Scientist: The target is nitrogen regulatory protein P-II from Chitinophagaceae, possibly just one domain of it, and the binder is a nanobody.
Target sequence: MKLLMVTCLKESCNAVAQLFGKASIQVFSMTDVIGKKDGHQASLVDNWFSSGEEEYDSAIIFSFTNEGNAEKAMSLIDEYNDSVSNNFPIRAFVLPVERSNF
Starting nanobody: QVQLAESGGGLVQPGGSLRLSCSASGGDFNKFIMGWYRQAPGKQRELVASILNIRVEITNYADSVKGRFTISRDNVEKRVYLEMNNLKPEDTAVYYCNARYKDDNYWGQGTQVTVSS

Predicted complex (target, then binder):
């Protein structure tokens, strides 16, 4: 079992949901987050989904799925990012689930 | 170099339907994000619908048109369509075809849609 974790701008959530559906990922969760980058701190506090804006509406979308579905979703996300080619790519992470209670 | 030509605009009564068509020439049509935008008098141009065709089809719609409008594309004939149903006076605008790829951004000349009694 894998955790597929996706971060994106809030306006990209619909695209992520469609990509998940095409990868046979039909159950997933989403939460809104506020991405922050404090230019005042200009130090070690960089948000990896930040575009240089101080604050922006973002989302985390995630699913516990099998490796095959996760890899298909990763491939589709890469193709989407290449086609859209903007400063706010969808970012995805596949993590192993070490233990769960179902 | 991409050229876009819209057609299908016109005058229609509220509740009516129209189908807009956009033909594309030049460039590699299959790589473009195709879209329809509209601009009403005194307002900013806004996205109506967009369609991207990687290995799968991804569509987006403005909230105001969801369930009423449908975007589609024909990659063989290099055309994009906007099927507009249950039209409202608020849909009155000039509708523009758009094609985007990376930093490239192409526009048609626009077609007028008027929804009036």
């Amino acid at each position: 079992m894998k955790l597929l974790m996706v971060t994106c701008l809030k306006e990209s959530c619909n695209a992520v949901a469609q990509l998940f559906g095409k990868a046979s990922i039909q159950v997933f969760s989403m939460t809104d987050v506020i991405g922050k980058k404090d230019g005042h701190q200009a130090s070690l506090v960089d948000n990896w989904f930040s575009s240089g804006e101080e604050e922006y509406d973002s989302a985390i979308i995630f699913s516990f799925t099998n490796e095959g579905n996760a890899e298909k979703a990763m491939s589709l996300i890469d193709e989407y990012n290449d086609s859209v080619s903007n400063n706010f790519p969808i970012r995805a992470f596949v993590l192993p689930v070490e233990r769960s209670n179902f | 170099q991409v050229q876009l030509a819209e057609s299908g605009g016109g005058l229609v009564q509220p509740g009516g339907s129209l189908r807009l068509s956009c033909s594309a020439s030049g460039g590699d049509f299959n790589k473009f994000i195709m879209g329809w935008y509209r601009q009403a008098p005194g307002k900013q141009r806004e996205l109506v619908a967009s369609i991207l065709n990687i290995r799968v089809e991804i569509t987006n719609y403005a909230d105001s048109v969801k369930g009423r409008f449908t975007i589609s594309r024909d990659n063989v004939e290099k055309r994009v369509y906007l099927e507009m149903n249950n039209l409202k006076p608020e849909d009155t605008a000039v509708y523009y075809c758009n094609a985007r790829y990376k930093d490239d951004n192409y526009w048609g000349q626009g077609t007028q849609v008027t929804v009036s009694s």
Where is the site?

Colleague: Numbering sequentially along each chain, it covers two helical stretches of the target, Asn14 to Lys22 and Lys72 to Val84, plus Ser85 in a loop. The nanobody meets it mainly through CDR2. Every structure and outcome here is computed, and none is measured.

Scientist: Each trial builds on the best design so far, the reference. First comes Lys102→His in the binder's CDR3, where lysine rests against the target's Ser85. Does it raise, lower or preserve binding?

Colleague: It raises predicted binding and becomes the reference. Histidine keeps the Ser85 contact and hydrogen-bonds to the target's Asp82 backbone, which may outweigh a lost bond between the binder's framework Asn60 and the target's Asn14.

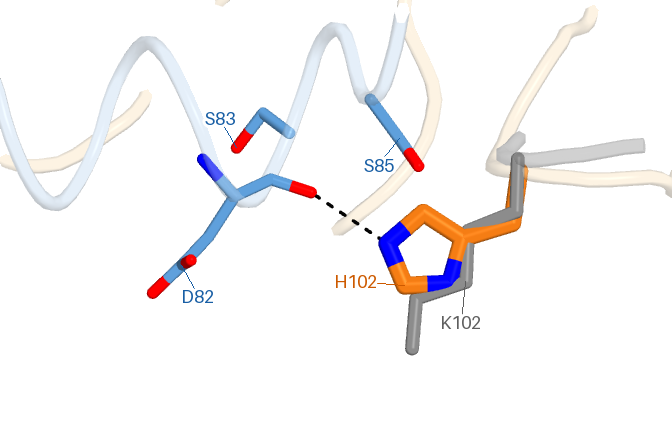
Lys102→His near the target's Asp82, Ser83 and Ser85, with the old side chain gray, the new one orange and target residues blue. Each close-up shows one of several predicted models, with close polar atoms joined by dashes; some don't hold up in repeat predictions, and the text doesn't count them.

Scientist: In CDR2, Val56 lies against the target's Lys22 and Leu76, while Glu57 grazes Gln18 and Lys22. Would Val56→Ser + Glu57→Trp make the binder better?

Colleague: Probably not; it looks far worse, with no reliable placement on the target. Serine may strip away useful hydrophobic contact, or tryptophan may be too bulky.

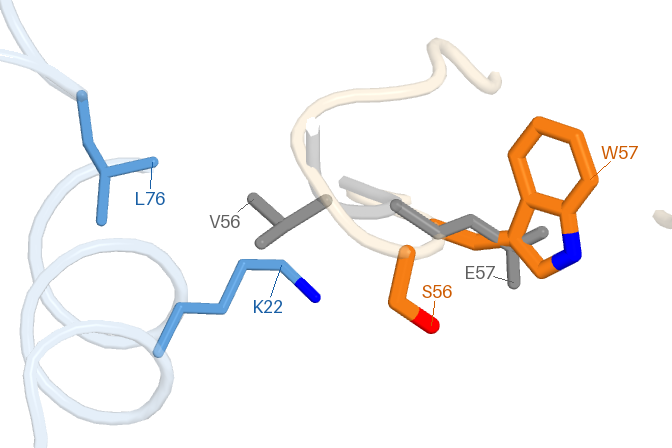
Val56→Ser + Glu57→Trp, with the target's Lys22 and Leu76.

Scientist: Phe32 in CDR1 has no consistent partner. Arg55 in CDR2 hydrogen-bonds to the target's Ser75, touches Leu76 and Glu79, and forms a salt bridge with the latter. Is Phe32→Tyr + Arg55→Thr a gain or a loss?

Colleague: Seemingly neither, so the reference stays. Tyr32 finds no partner either. Thr55 keeps Leu76 and hydrogen-bonds to Glu79, including through backbone, perhaps offsetting the lost salt bridge and Ser75 bond. The binder's His102 also slips off Ser85.

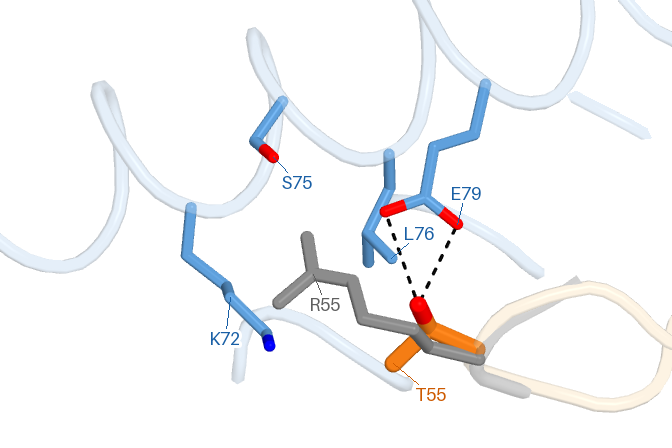
Arg55→Thr among the target's Lys72, Ser75, Leu76 and Glu79.

Scientist: Thr59 in CDR2 makes a backbone hydrogen bond with the target's Gln18. Would swapping the reference for Thr59→Tyr improve our hit?

Colleague: No, it's predicted to be a lateral change, and it isn't kept. The backbone bond survives, which probably explains why such a different side chain is tolerated, although the binder's Val56 loses touch with Leu76.

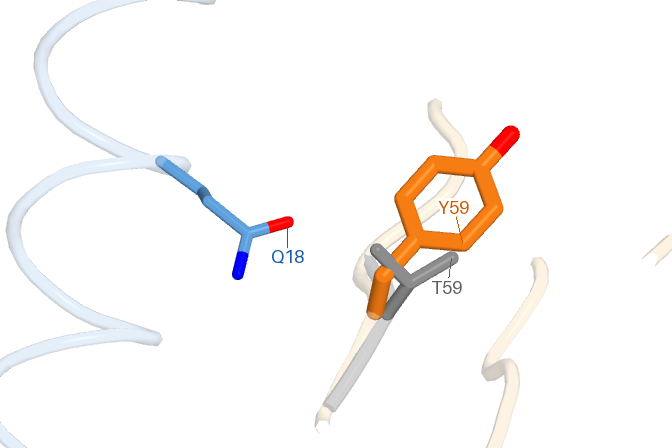
Thr59→Tyr beside the target's Gln18.

Scientist: Ile54 in CDR2 sits against the target's Glu79 and Tyr80. Does Ile54→Leu raise, lower or preserve binding?

Colleague: It lowers it in the prediction. Leucine touches the same residues, so the contacts don't explain the drop. Isoleucine branches closer to the backbone, and that shape may fit better.

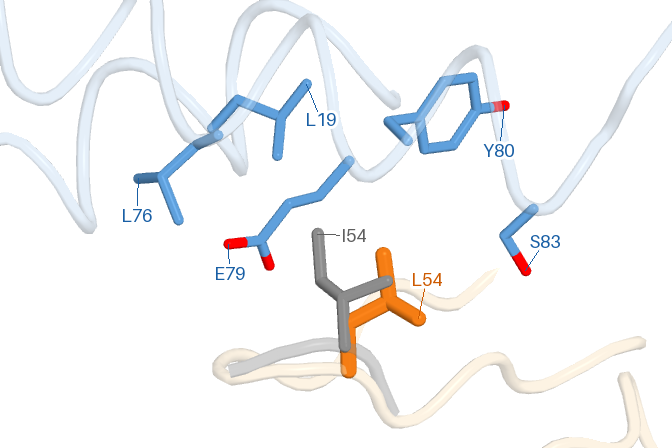
Ile54→Leu amid the target's Leu19, Leu76, Glu79, Tyr80 and Ser83.

Scientist: Ile33 in CDR1 leans on the target's Val84, and Glu57 still skims Gln18 and Lys22. Would Ile33→Ser + Glu57→Lys make the binder better?

Colleague: Probably not; it looks much worse, and the modelled complex is too uncertain to read. Removing a hydrophobic partner for Val84 could hurt, as could putting a positive charge near Lys22.

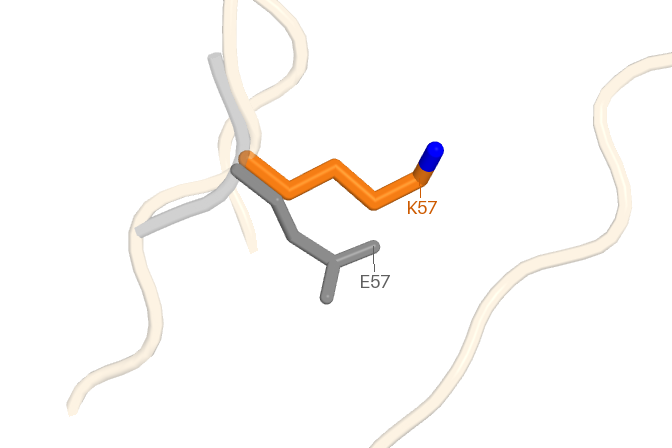
Glu57→Lys, with no target residue near enough to draw.

Scientist: Leu52 in CDR2 contacts the target's Tyr80 and Ser83. Is Leu52→Ser a gain or a loss, in your view?

Colleague: Seemingly a loss. Serine retains only Tyr80, and its neighbors rearrange. The binder's Ile33 and Asn53 reach Ser83, and Val56 gains a backbone hydrogen bond with Lys22, but Ile54 leaves Glu79 and Tyr80, and Arg55 lets go of Ser75. A nonpolar side chain at 52 may help keep the loop seated.

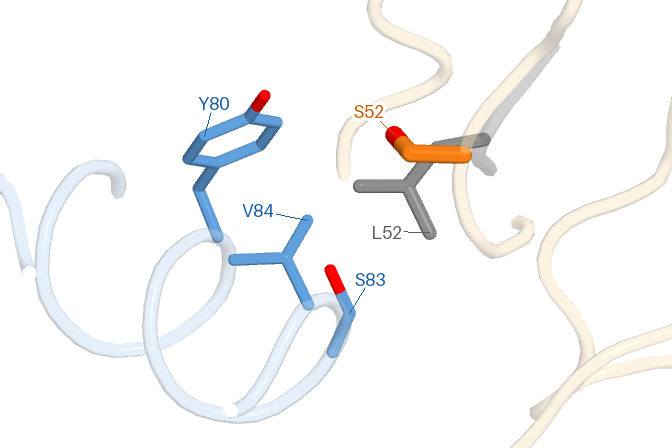
Leu52→Ser by the target's Tyr80, Ser83 and Val84.

Scientist: Ile33 meets the target's Val84, while Tyr101 in CDR3 just brushes Asp82 and Ser83. Would Ile33→Leu + Tyr101→Gln improve on the reference?

Colleague: No, it's a predicted setback, even though the binder's Asn60 regains its bond to Asn14. Leu33 has no dependable contact, and Gln101 only skims Ser83. Losing Val84 is a plausible cause, but the missing aromatic ring could also matter.

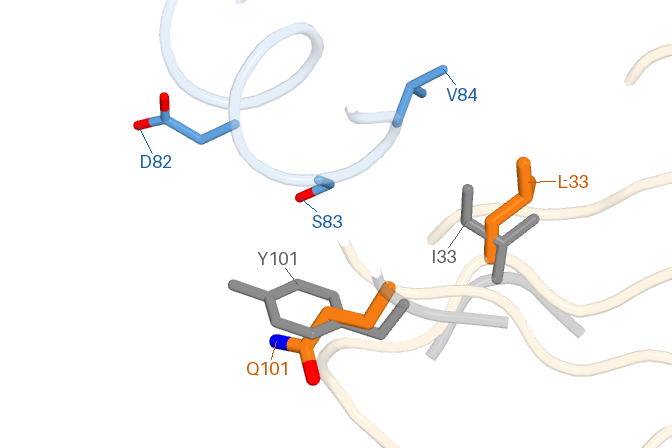
Ile33→Leu + Tyr101→Gln near the target's Asp82, Ser83 and Val84.

Scientist: Leu52 touches the target's Tyr80 and Ser83, and Ile58, also in CDR2, covers Ala15, Gln18 and Leu19. Does Leu52→Val + Ile58→Val raise, lower or preserve binding?

Colleague: It raises computed binding, and both valines enter the reference. Val52 holds Tyr80 but gives up Ser83, Val58 adds Tyr80 to isoleucine's partners, and Val56 loses Leu76. Smaller, still hydrophobic side chains may settle more snugly around Tyr80, though neither can be credited alone.

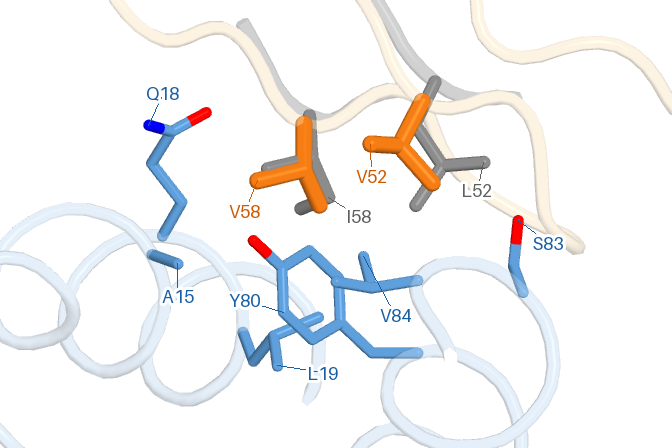
Leu52→Val + Ile58→Val with the target's Ala15, Gln18, Leu19, Tyr80, Ser83 and Val84.

Scientist: Val56 now rests on the target's Lys22, and His102 bonds to the Asp82 backbone and touches Ser85. Would Val56→Ile + His102→Phe make the binder better?

Colleague: Probably not; it looks far worse, and no trustworthy binding arrangement emerges. Phenylalanine cannot make histidine's side-chain hydrogen bond, and isoleucine may crowd position 56. Either could be responsible.

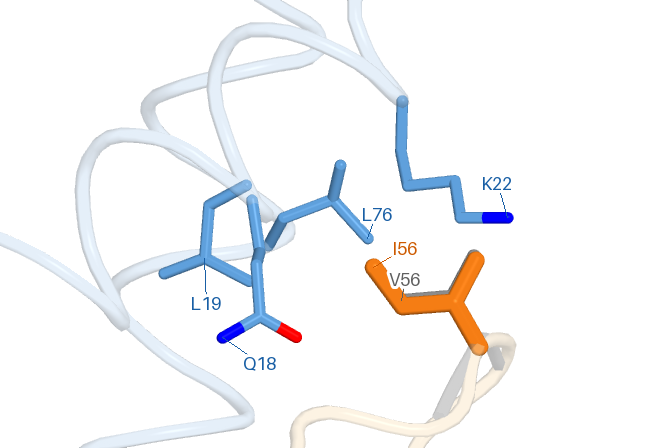
Val56→Ile near the target's Gln18, Leu19, Lys22 and Leu76.

Scientist: Phe32→Tyr + Arg55→Thr comes up again, now alongside the new valines. Phe32 still lacks a partner, and Arg55 engages the target's Ser75, Leu76 and Glu79 as before. Gain or loss?

Colleague: Seemingly a gain, and the pair joins the reference. Tyr32 stays unengaged, while Thr55 again touches Leu76 and hydrogen-bonds to Glu79. This time His102 keeps Ser85 and Val56 recovers Leu76. The same pair was neutral earlier, so its value appears to depend on the surrounding loop.

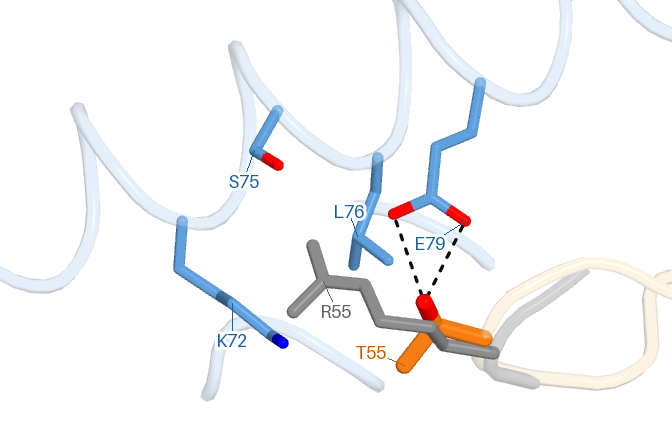
Arg55→Thr with the target's Lys72, Ser75, Leu76 and Glu79.

Scientist: Glu57 lightly touches the target's Gln18 and Lys22. Thr59 now has backbone hydrogen bonds with Asn14 and Gln18, plus a side-chain bond to Gln18. Would Glu57→Arg + Thr59→Ile improve our hit?

Colleague: No, the prediction is a setback. Arg57 remains peripheral, and Ile59 keeps the backbone bonds but loses the side-chain one. That loss may count, although tyrosine was tolerated in an earlier reference. Arginine may also be unwelcome near Lys22.

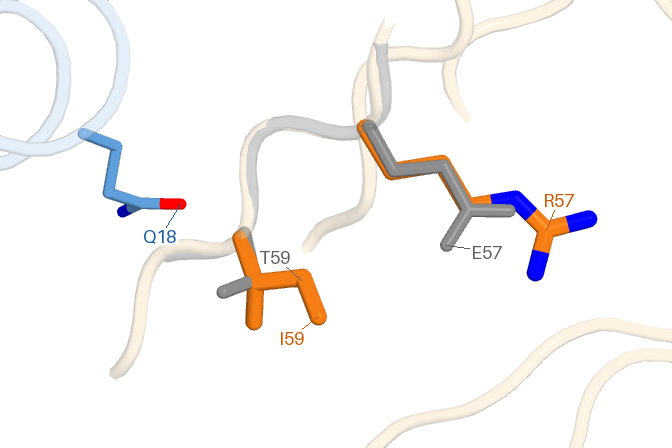
Glu57→Arg + Thr59→Ile beside the target's Gln18.

Scientist: Ile54 contacts the target's Glu79 and Tyr80, and Val58 contacts Ala15, Gln18, Leu19 and Tyr80. Does Ile54→Val + Val58→Ile raise, lower or preserve binding?

Colleague: It lowers predicted binding sharply. Both positions keep their partners and only Val56's contact with Leu76 disappears, so the contacts hardly explain so large a fall. Shifting bulk from 54 to 58 may spoil a close fit.

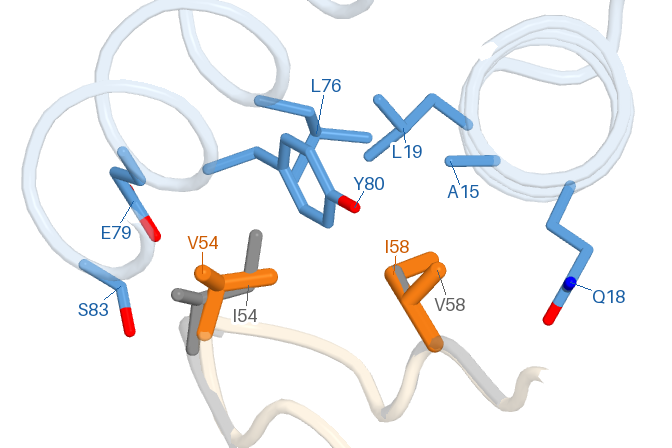
Ile54→Val + Val58→Ile among the target's Ala15, Gln18, Leu19, Leu76, Glu79, Tyr80 and Ser83.

Scientist: Thr55 touches the target's Leu76 and hydrogen-bonds to Glu79, while Val58 occupies the patch around Leu19 and Tyr80. Would Thr55→Lys + Val58→Gln make the binder better?

Colleague: Probably not; it looks much worse, with no credible docked position. Since long, positive arginine was accommodated at 55, I suspect polar glutamine in that largely hydrophobic patch, but the pairing leaves this open.

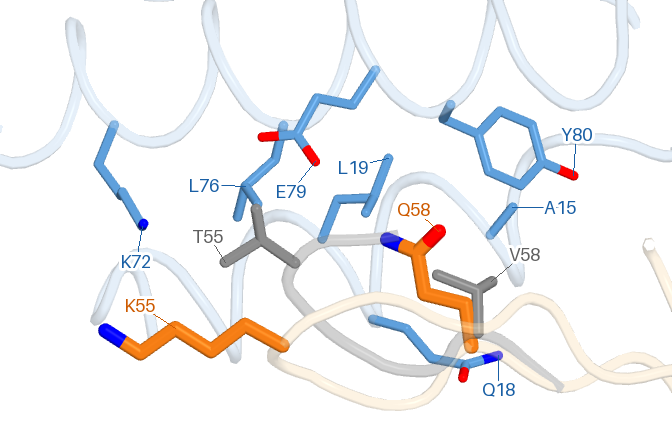
Thr55→Lys + Val58→Gln laid onto the reference's pose, with the target's Ala15, Gln18, Leu19, Lys72, Leu76, Glu79 and Tyr80.

Scientist: Ile54 lies against the target's Glu79 and Tyr80, and Thr59 bonds to Asn14 and Gln18. Is Ile54→Ser + Thr59→Ser a gain or a loss?

Colleague: Seemingly a heavy loss. Ser54 keeps Glu79 but no longer reaches Tyr80, and Ser59 retains only the backbone bonds. Given that even leucine hurt at 54, lost hydrophobic contact there seems the likelier cause, though 59 may contribute.

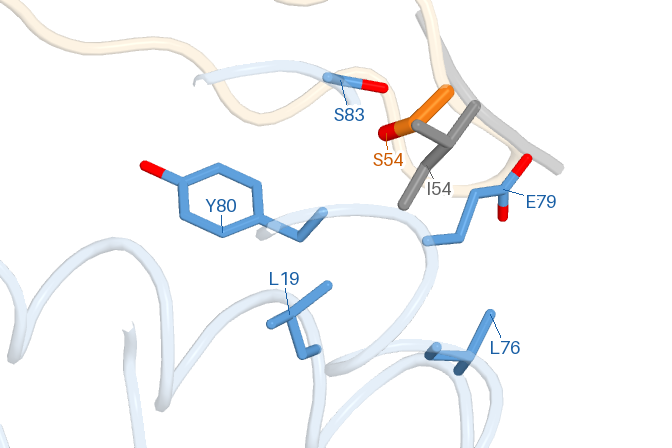
Ile54→Ser amid the target's Leu19, Leu76, Glu79, Tyr80 and Ser83.

Scientist: Ile33 still rests on the target's Val84. Would Ile33→Tyr improve on the reference?

Colleague: No, it's a large predicted setback. Tyrosine still meets Val84, the binder's Val52 now does too, and His102 gains a hydrogen bond to Asp82. Those contacts don't account for the decline; the ring may be a poor shape for the space isoleucine fills.

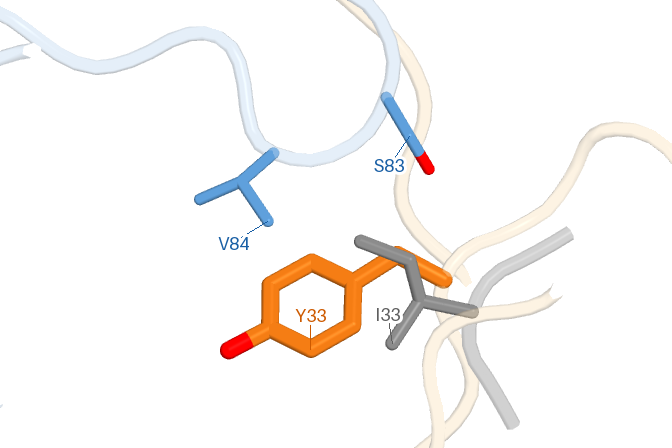
Ile33→Tyr next to the target's Ser83 and Val84.

Scientist: Which design comes out best overall?

Colleague: The one carrying Phe32→Tyr + Leu52→Val + Arg55→Thr + Ile58→Val + Lys102→His. It is predicted to be far better than the start, with a confidently modelled interface.
Final nanobody: QVQLAESGGGLVQPGGSLRLSCSASGGDFNKYIMGWYRQAPGKQRELVASIVNITVEVTNYADSVKGRFTISRDNVEKRVYLEMNNLKPEDTAVYYCNARYHDDNYWGQGTQVTVSS

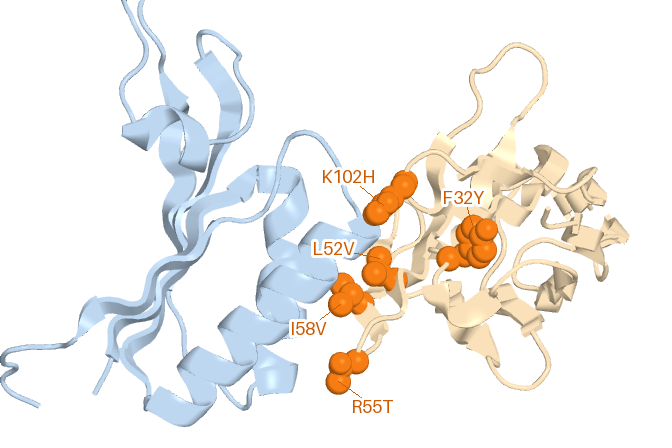
The whole final complex, with the target pale blue, the binder pale orange and side chains that differ from the start as orange spheres.

Scientist: So what does this target want from a binder?

Colleague: The predictions favor compact hydrophobic side chains in CDR2: Val52, Ile54 and Val58 around the target's Tyr80, with Val58 also covering Ala15 and Leu19, and Val56 against Lys22 and Leu76. In CDR1, they favor Ile33 against Val84.

Hydrogen bonds frame that core: the binder's Thr55 to Glu79, Thr59 to Asn14 and Gln18, Asn60 to Asn14, and His102 to the Asp82 backbone. Position 59 works largely through its backbone, and 55 needs no salt bridge.

The predictions argue against serine at 52 and against replacing either isoleucine, 33 or 54, even with another hydrophobic residue. Changing Val56, putting glutamine at 58, or placing bulk or positive charge at 57 also looks risky, though that evidence comes only from paired substitutions.